A nanobody interface on a 4-fold beta flower domain-containing protein

The starting design is a nanobody that sits against the strands and loops of a 4-fold beta flower domain-containing protein from Acidobacteriota.

Target sequence: MERPLYDLNGQAVAYIADDGERTICLWNGLAVAYIDEQLDCYGWNGQCLGWIEGGVLFDDRGQGVGFLRAEYSTRLRSEPGRQAKIVKRAKHPKSPPCPRPARPRGNSHLPLIDFLKAGAIDRA

Starting nanobody: QVQLQESGGGLVQPGGSLTLSCAASGYTSGIDRWGWFRQAPGKENEGVAAIVVALNLKTYADSVKGRFTISRDNAKDTVYLRMNSLKPEDTAIYYCASSYRSSRDFSDMDYWGQGTQVTVSS

Predicted starting complex, target first:
Amino acid sequence: MERPLYDLNGQAVAYIADDGERTICLWNGLAVAYIDEQLDCYGWNGQCLGWIEGGVLFDDRGQGVGFLRAEYSTRLRSEPGRQAKIVKRAKHPKSPPCPRPARPRGNSHLPLIDFLKAGAIDRA
Amino acid sequence: QVQLQESGGGLVQPGGSLTLSCAASGYTSGIDRWGWFRQAPGKENEGVAAIVVALNLKTYADSVKGRFTISRDNAKDTVYLRMNSLKPEDTAIYYCASSYRSSRDFSDMDYWGQGTQVTVSS
Repeated sequence: MERPLYDLNGQAVAYIADDGERTICLWNGLAVAYIDEQLDCYGWNGQCLGWIEGGVLFDDRGQGVGFLRAEYSTRLRSEPGRQAKIVKRAKHPKSPPCPRPARPRGNSHLPLIDFLKAGAIDRA
Repeated sequence: QVQLQESGGGLVQPGGSLTLSCAASGYTSGIDRWGWFRQAPGKENEGVAAIVVALNLKTYADSVKGRFTISRDNAKDTVYLRMNSLKPEDTAIYYCASSYRSSRDFSDMDYWGQGTQVTVSS
């Protein structure tokens, strides 16, 4: 039930934990971000990173960085085994939410892994 | 364009149950959110339940929490509202809505159905 989050090359680099808080963990088990009830993606450090819409994770400029639904890509790569979850630290308070552009603005040049690591409070 | 059609409304006794259905047609690929809303006579439109598809995130108004359940059949482009323990206060026209867009205002929906009447009376 812990749904993979895929980069634009179809590689699962993170997943949404089944912890009731929609925590985004990297494949190594480190919590780096989460999706709140307003669908904003916040880093553990409280920074607004982007938002999720239609199964696509967008950065704060409206560029797609990753996706949840396998049906959005036909070139999914094999998934290695997940490592055990690392004990979570307390989240930092949220910053103000990102603006959301009215329409998608293509794909980000930033790899999903780097996008998510920007939300970490520990070294990823 | 998406067209939404509600069904399943009717007259029911207090404590009874109904299940509403909302069938979508047209270009339904990529719908991000579904919602059920209701409007009672003389009152404003009220959000009742919603589902964010990608996250399977379900939310409910406090007044219906524990009594109503939203669900979705992805294969049929259909959303349901199972209503249990119905009260006279639940009497309203119930509307289905859907949207391709995310919004911090969940009532900000792109498409709306025409509504189905639910009446709870002895």

Structures and outcomes alike are computed, with each change judged from a predicted interface rather than measured. Numbering is sequential along each chain, not by an antibody scheme.

In CDR1, Asp32 hydrogen-bonds to the backbone of target Gly54. In CDR2, Val52, Leu55 and Leu57 rest on target Leu39, Ile52 and Arg22 respectively, and the Ala54 backbone bonds to target Arg3. In CDR3, Ser102 hydrogen-bonds to target Glu53 and Arg100. Arg104 lies against target Gln38, Pro97 and Arg100, forming a salt bridge with Asp40 and a hydrogen bond to the Cys98 backbone.

With V52T, L55I, Y100F and R101L, the predicted complex is likely looser than with the parent sequence, here the starting design. Threonine brings a hydroxyl to a nonpolar contact with target Leu39, a possible cost, but no reliable pose emerges to confirm it.

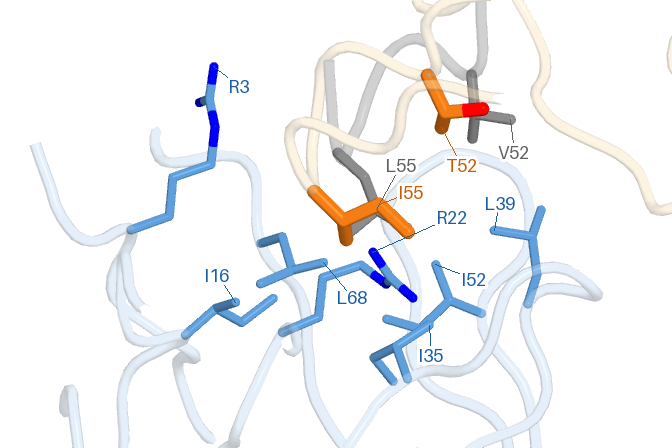
L55I and V52T near target Leu39 and Ile52, with old side chains gray, new ones orange and target residues blue. The close-ups each come from a single predicted structure, whose polar contacts are dashed; the text goes by what most predictions agree on, which may be fewer bonds.

The mutant D32Y, V53D, S102Y is predicted to be affinity-reducing. Its placement is uncertain, but aromatic rings may fit poorly where small polar residues bonded to target Gly54, Glu53 and Arg100.

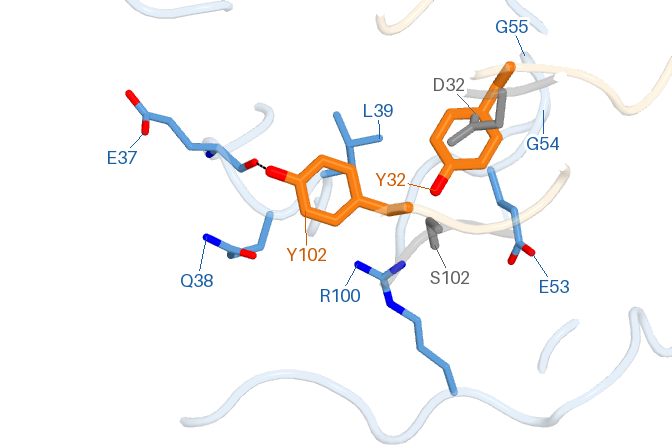
S102Y and D32Y with target Glu53, Gly54 and Arg100.

For V53T, L55I, L57I and S102K, the computed binding call is a loss. Lysine could pair with target Glu53, yet it is far longer than serine and might be repelled by target Arg100. No dependable structure settles the matter.

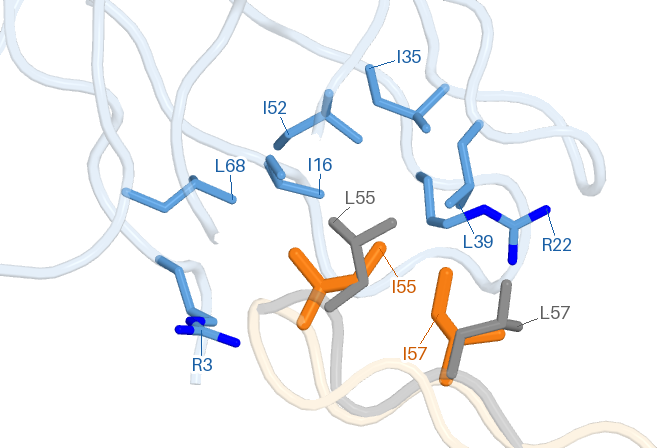
L55I and L57I, overlaid on the parent pose, with target Arg22 and Ile52.

In silico, D32Q, L57I and S103I should lower affinity, and the binding geometry is unresolved. Glutamine lengthens and neutralizes the side chain at target Gly54, while isoleucine alters the shape presented to target Arg22. Either could matter.

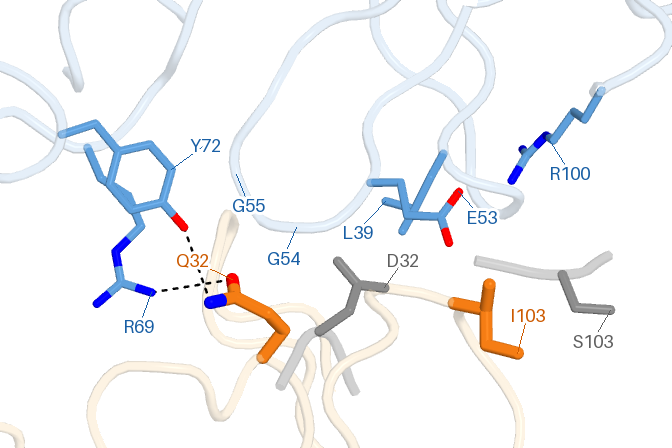
D32Q and S103I with target Gly54, Arg69 and Arg100.

With V53I, L55M, L57K and S102R, modelled binding deteriorates against the parent sequence. No convincing pose results, but both new positive charges replace residues touching target arginines, Arg22 and Arg100, so repulsion is plausible.

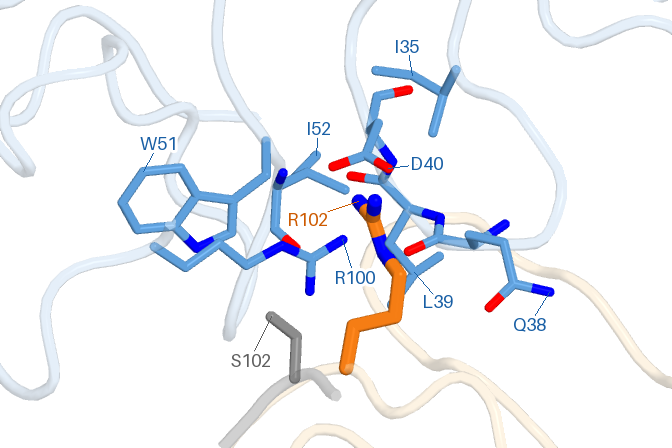
S102R, overlaid on the parent pose, with target Asp40 and Arg100.

The nanobody bearing A54S, S103R and R104Q is expected to form a looser complex and cannot be placed with confidence. Glutamine lacks the charge that paired with target Asp40, and an arginine one position earlier may not substitute.

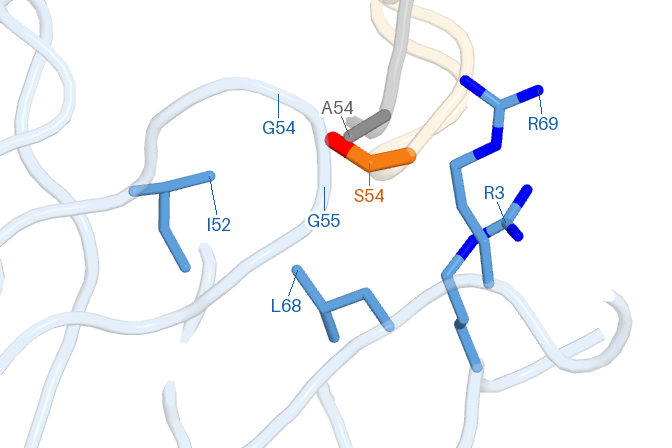
A54S with target Arg3 and Leu68.

The combination V52T, A54S, N56G and R101I is classed as affinity-reducing by prediction, again without a trustworthy pose. Asn56 only grazed target Arg3, but glycine there may loosen CDR2, while threonine again makes the partner of target Leu39 more polar.

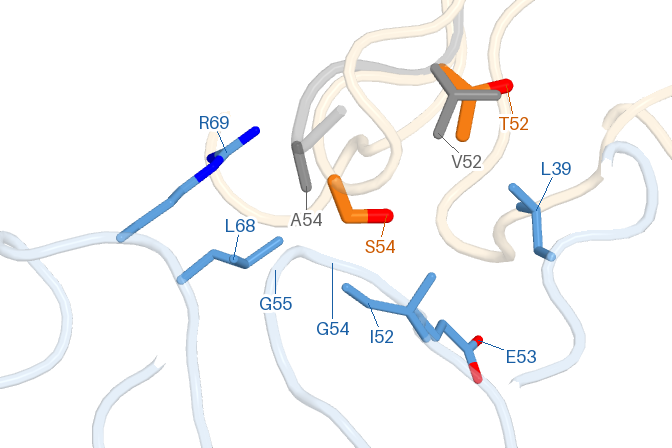
A54S and V52T, overlaid on the parent pose, with target Leu39 and Leu68.

The predicted call for G30D, Y100F and R101E is a loss. Gly30 had no stable contact, and the other two residues merely brushed target Glu53. The new glutamate could repel that acid, though no clear pose supports this.

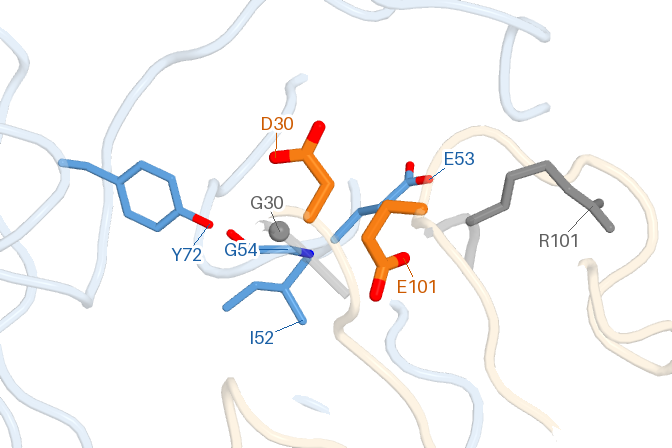
R101E and G30D, overlaid on the parent pose, with target Glu53 and Tyr72.

By computation, D32F, V53I, Y100R and R101H should weaken binding. The mutant finds no well-defined position, but phenylalanine cannot reproduce the polar side-chain contact of Asp32 near target Gly54.

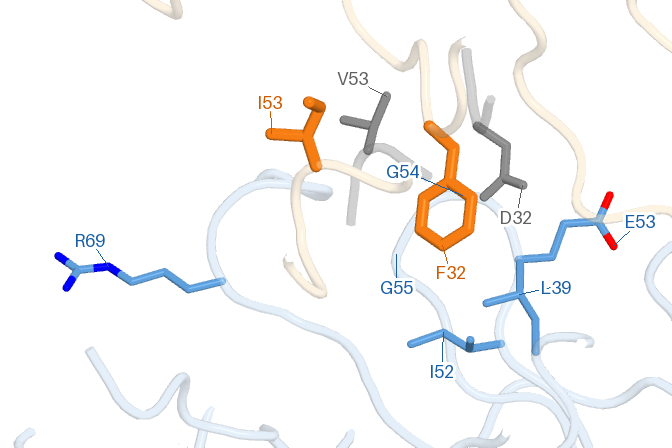
D32F and V53I with target Gly54 and Arg69.

Under D32N, L55F, Y100N and R101L, predicted binding falls below that of the parent sequence, with no firm pose. Asparagine keeps the shape of aspartate without its charge, and phenylalanine may crowd target Ile52.

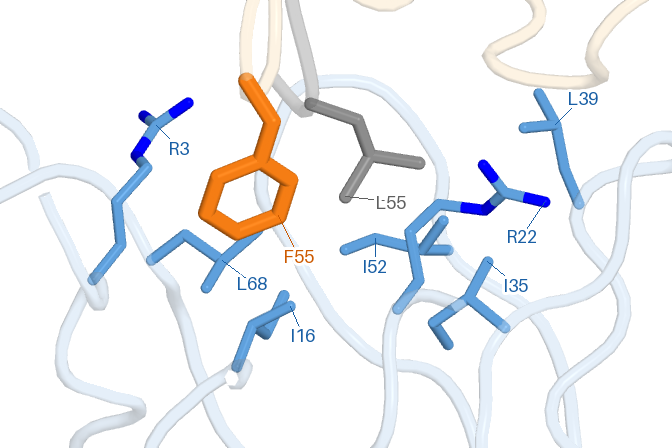
L55F, overlaid on the parent pose, with target Ile16, Ile35 and Ile52.

With Y100H, R101Y and S103A, the modelled complex is likely looser and its arrangement unclear. The original residues only skimmed target Glu53 and Arg100, so the contacts do not explain this.

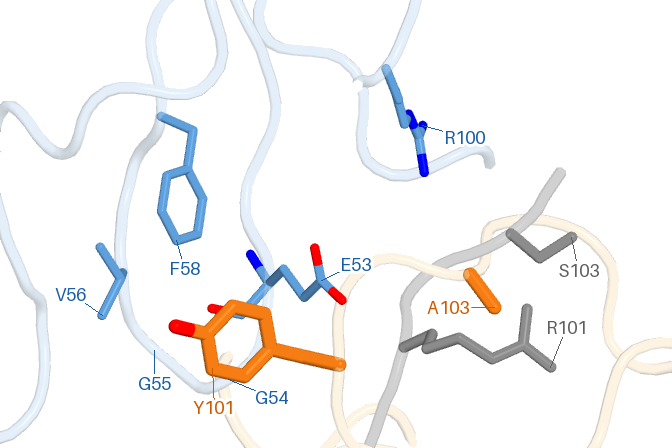
R101Y and S103A, overlaid on the parent pose, with target Glu53 and Arg100.

The mutant G30F, A54D, L55N, R104M ranks as affinity-reducing in the prediction. Methionine cannot form the salt bridge to target Asp40, and asparagine puts a polar group against target Ile52. Without a credible pose, both remain conjectures.

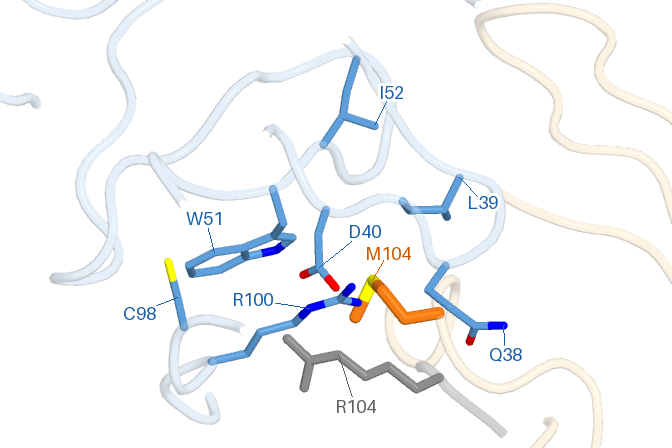
R104M, overlaid on the parent pose, with target Gln38, Asp40 and Cys98.

For V53F, A54S, L55V and S107T, the computed call is a gain, and this mutant becomes the parent sequence. Val53 scarcely reached target Arg3 and Arg69, whereas Phe53 packs against both and bonds to Arg3 through its backbone. Aromatic rings generally pair well with arginine. Ser54 keeps the backbone bond to target Arg3 and adds contact with Leu68. Val55, though smaller than leucine, touches target Ile16, Arg22 and Ile35 as well as Ile52, suggesting that the loop seats more closely. Thr107 makes no lasting contact.

Elsewhere, binder Ile31 and Asp32 engage target Arg69, and Leu57 reaches target Glu37. The bonds from Asp32 to target Gly54, Ser102 to target Arg100 and Arg104 to target Asp40 are lost. No single change can take the credit, and A54S also appeared in two losing mutants.

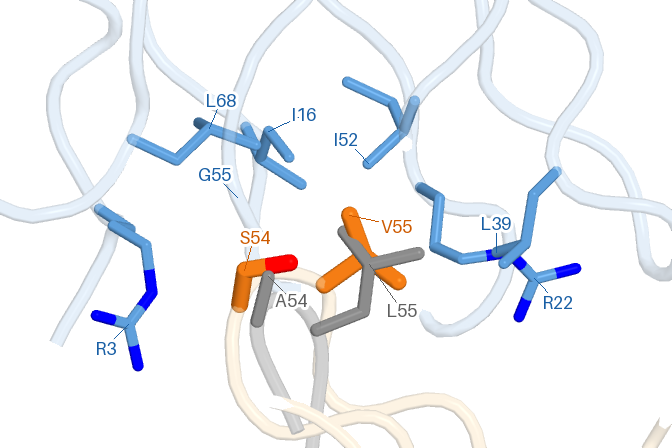
L55V and A54S with target Arg3, Ile16, Ile52 and Leu68.

In silico, F53Y, S54N, V55Y and R101I should lower affinity greatly relative to the new parent sequence. No secure pose remains, but all three CDR2 residues grow, and tyrosine may overfill the valine's place among target Ile16, Ile35 and Ile52. Isoleucine also removes a salt bridge that Arg101 makes with target Glu53 in this parent.

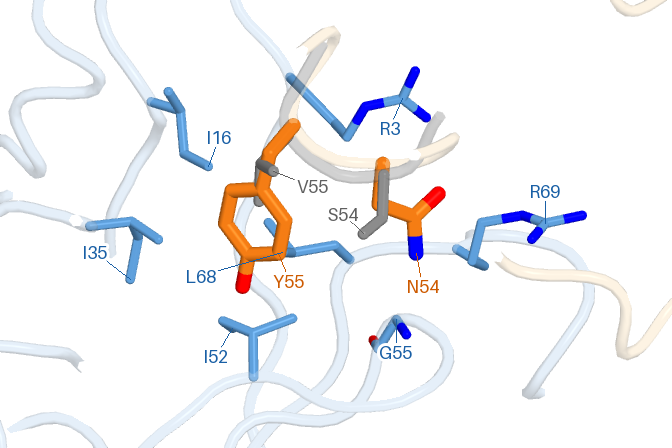
V55Y and S54N, overlaid on the parent pose, with target Ile35, Ile52 and Leu68.

With Y100K, R101T and F106W, predicted binding improves greatly over the parent sequence, and the changes are kept. Their own contacts explain little. Lys100 grazes target Glu53 and Gly54, where tyrosine grazed only Gly54. Thr101 gives up the Glu53 salt bridge, and position 106 still has no consistent contact.

The benefit may instead come from repositioning CDR3. Arg104 bonds again to target Asp40 and the Cys98 backbone, and Ser102 gains a backbone hydrogen bond with target Arg100. Meanwhile, Ser102 loses a bond to target Gly54, and Phe53 no longer packs against target Arg69.

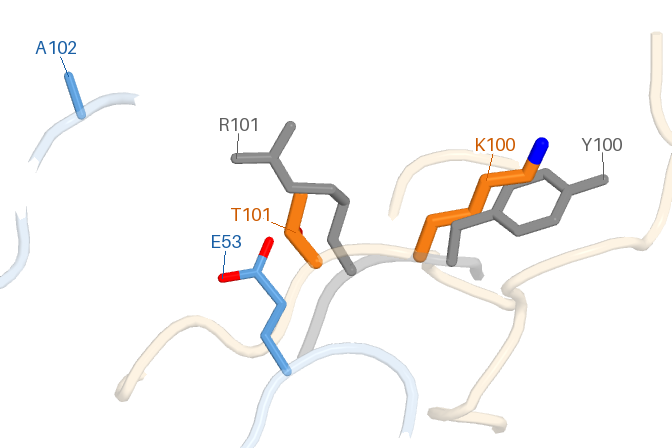
Y100K and R101T with target Glu53 and Ala102.

The best design overall therefore carries V53F, A54S, L55V, Y100K, R101T, F106W and S107T. It ranks far above the start, although its predicted interface is only moderately confident.

Final nanobody: QVQLQESGGGLVQPGGSLTLSCAASGYTSGIDRWGWFRQAPGKENEGVAAIVFSVNLKTYADSVKGRFTISRDNAKDTVYLRMNSLKPEDTAIYYCASSKTSSRDWTDMDYWGQGTQVTVSS

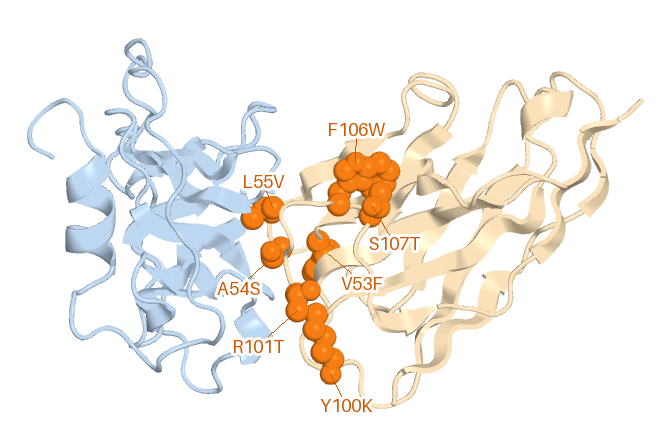
The whole final complex, with the target pale blue, the binder pale orange and side chains that differ from the start as orange spheres.

Because every mutant combines several changes, the preferences at single positions are inferences. In CDR2, the predictions favor valines at 52 and 55 against target Leu39 and the Ile16, Ile35 and Ile52 cluster. They also favor phenylalanine at 53 against target Arg3, a small residue at 54 whose backbone bonds to that arginine, and leucine at 57 beside target Arg22 and Glu37. The other loops contribute polar anchors: the Ile31 backbone at target Arg69, Asp32 at target Gly54 and Gly55, Ser102 between target Glu53 and Arg100, and Arg104 at target Asp40 and Cys98. The salt bridge from position 101 appears dispensable. The predictions disfavor mutants that enlarge Ser102, replace Asp32, remove the charge at 104, or put aromatic or polar side chains at 55.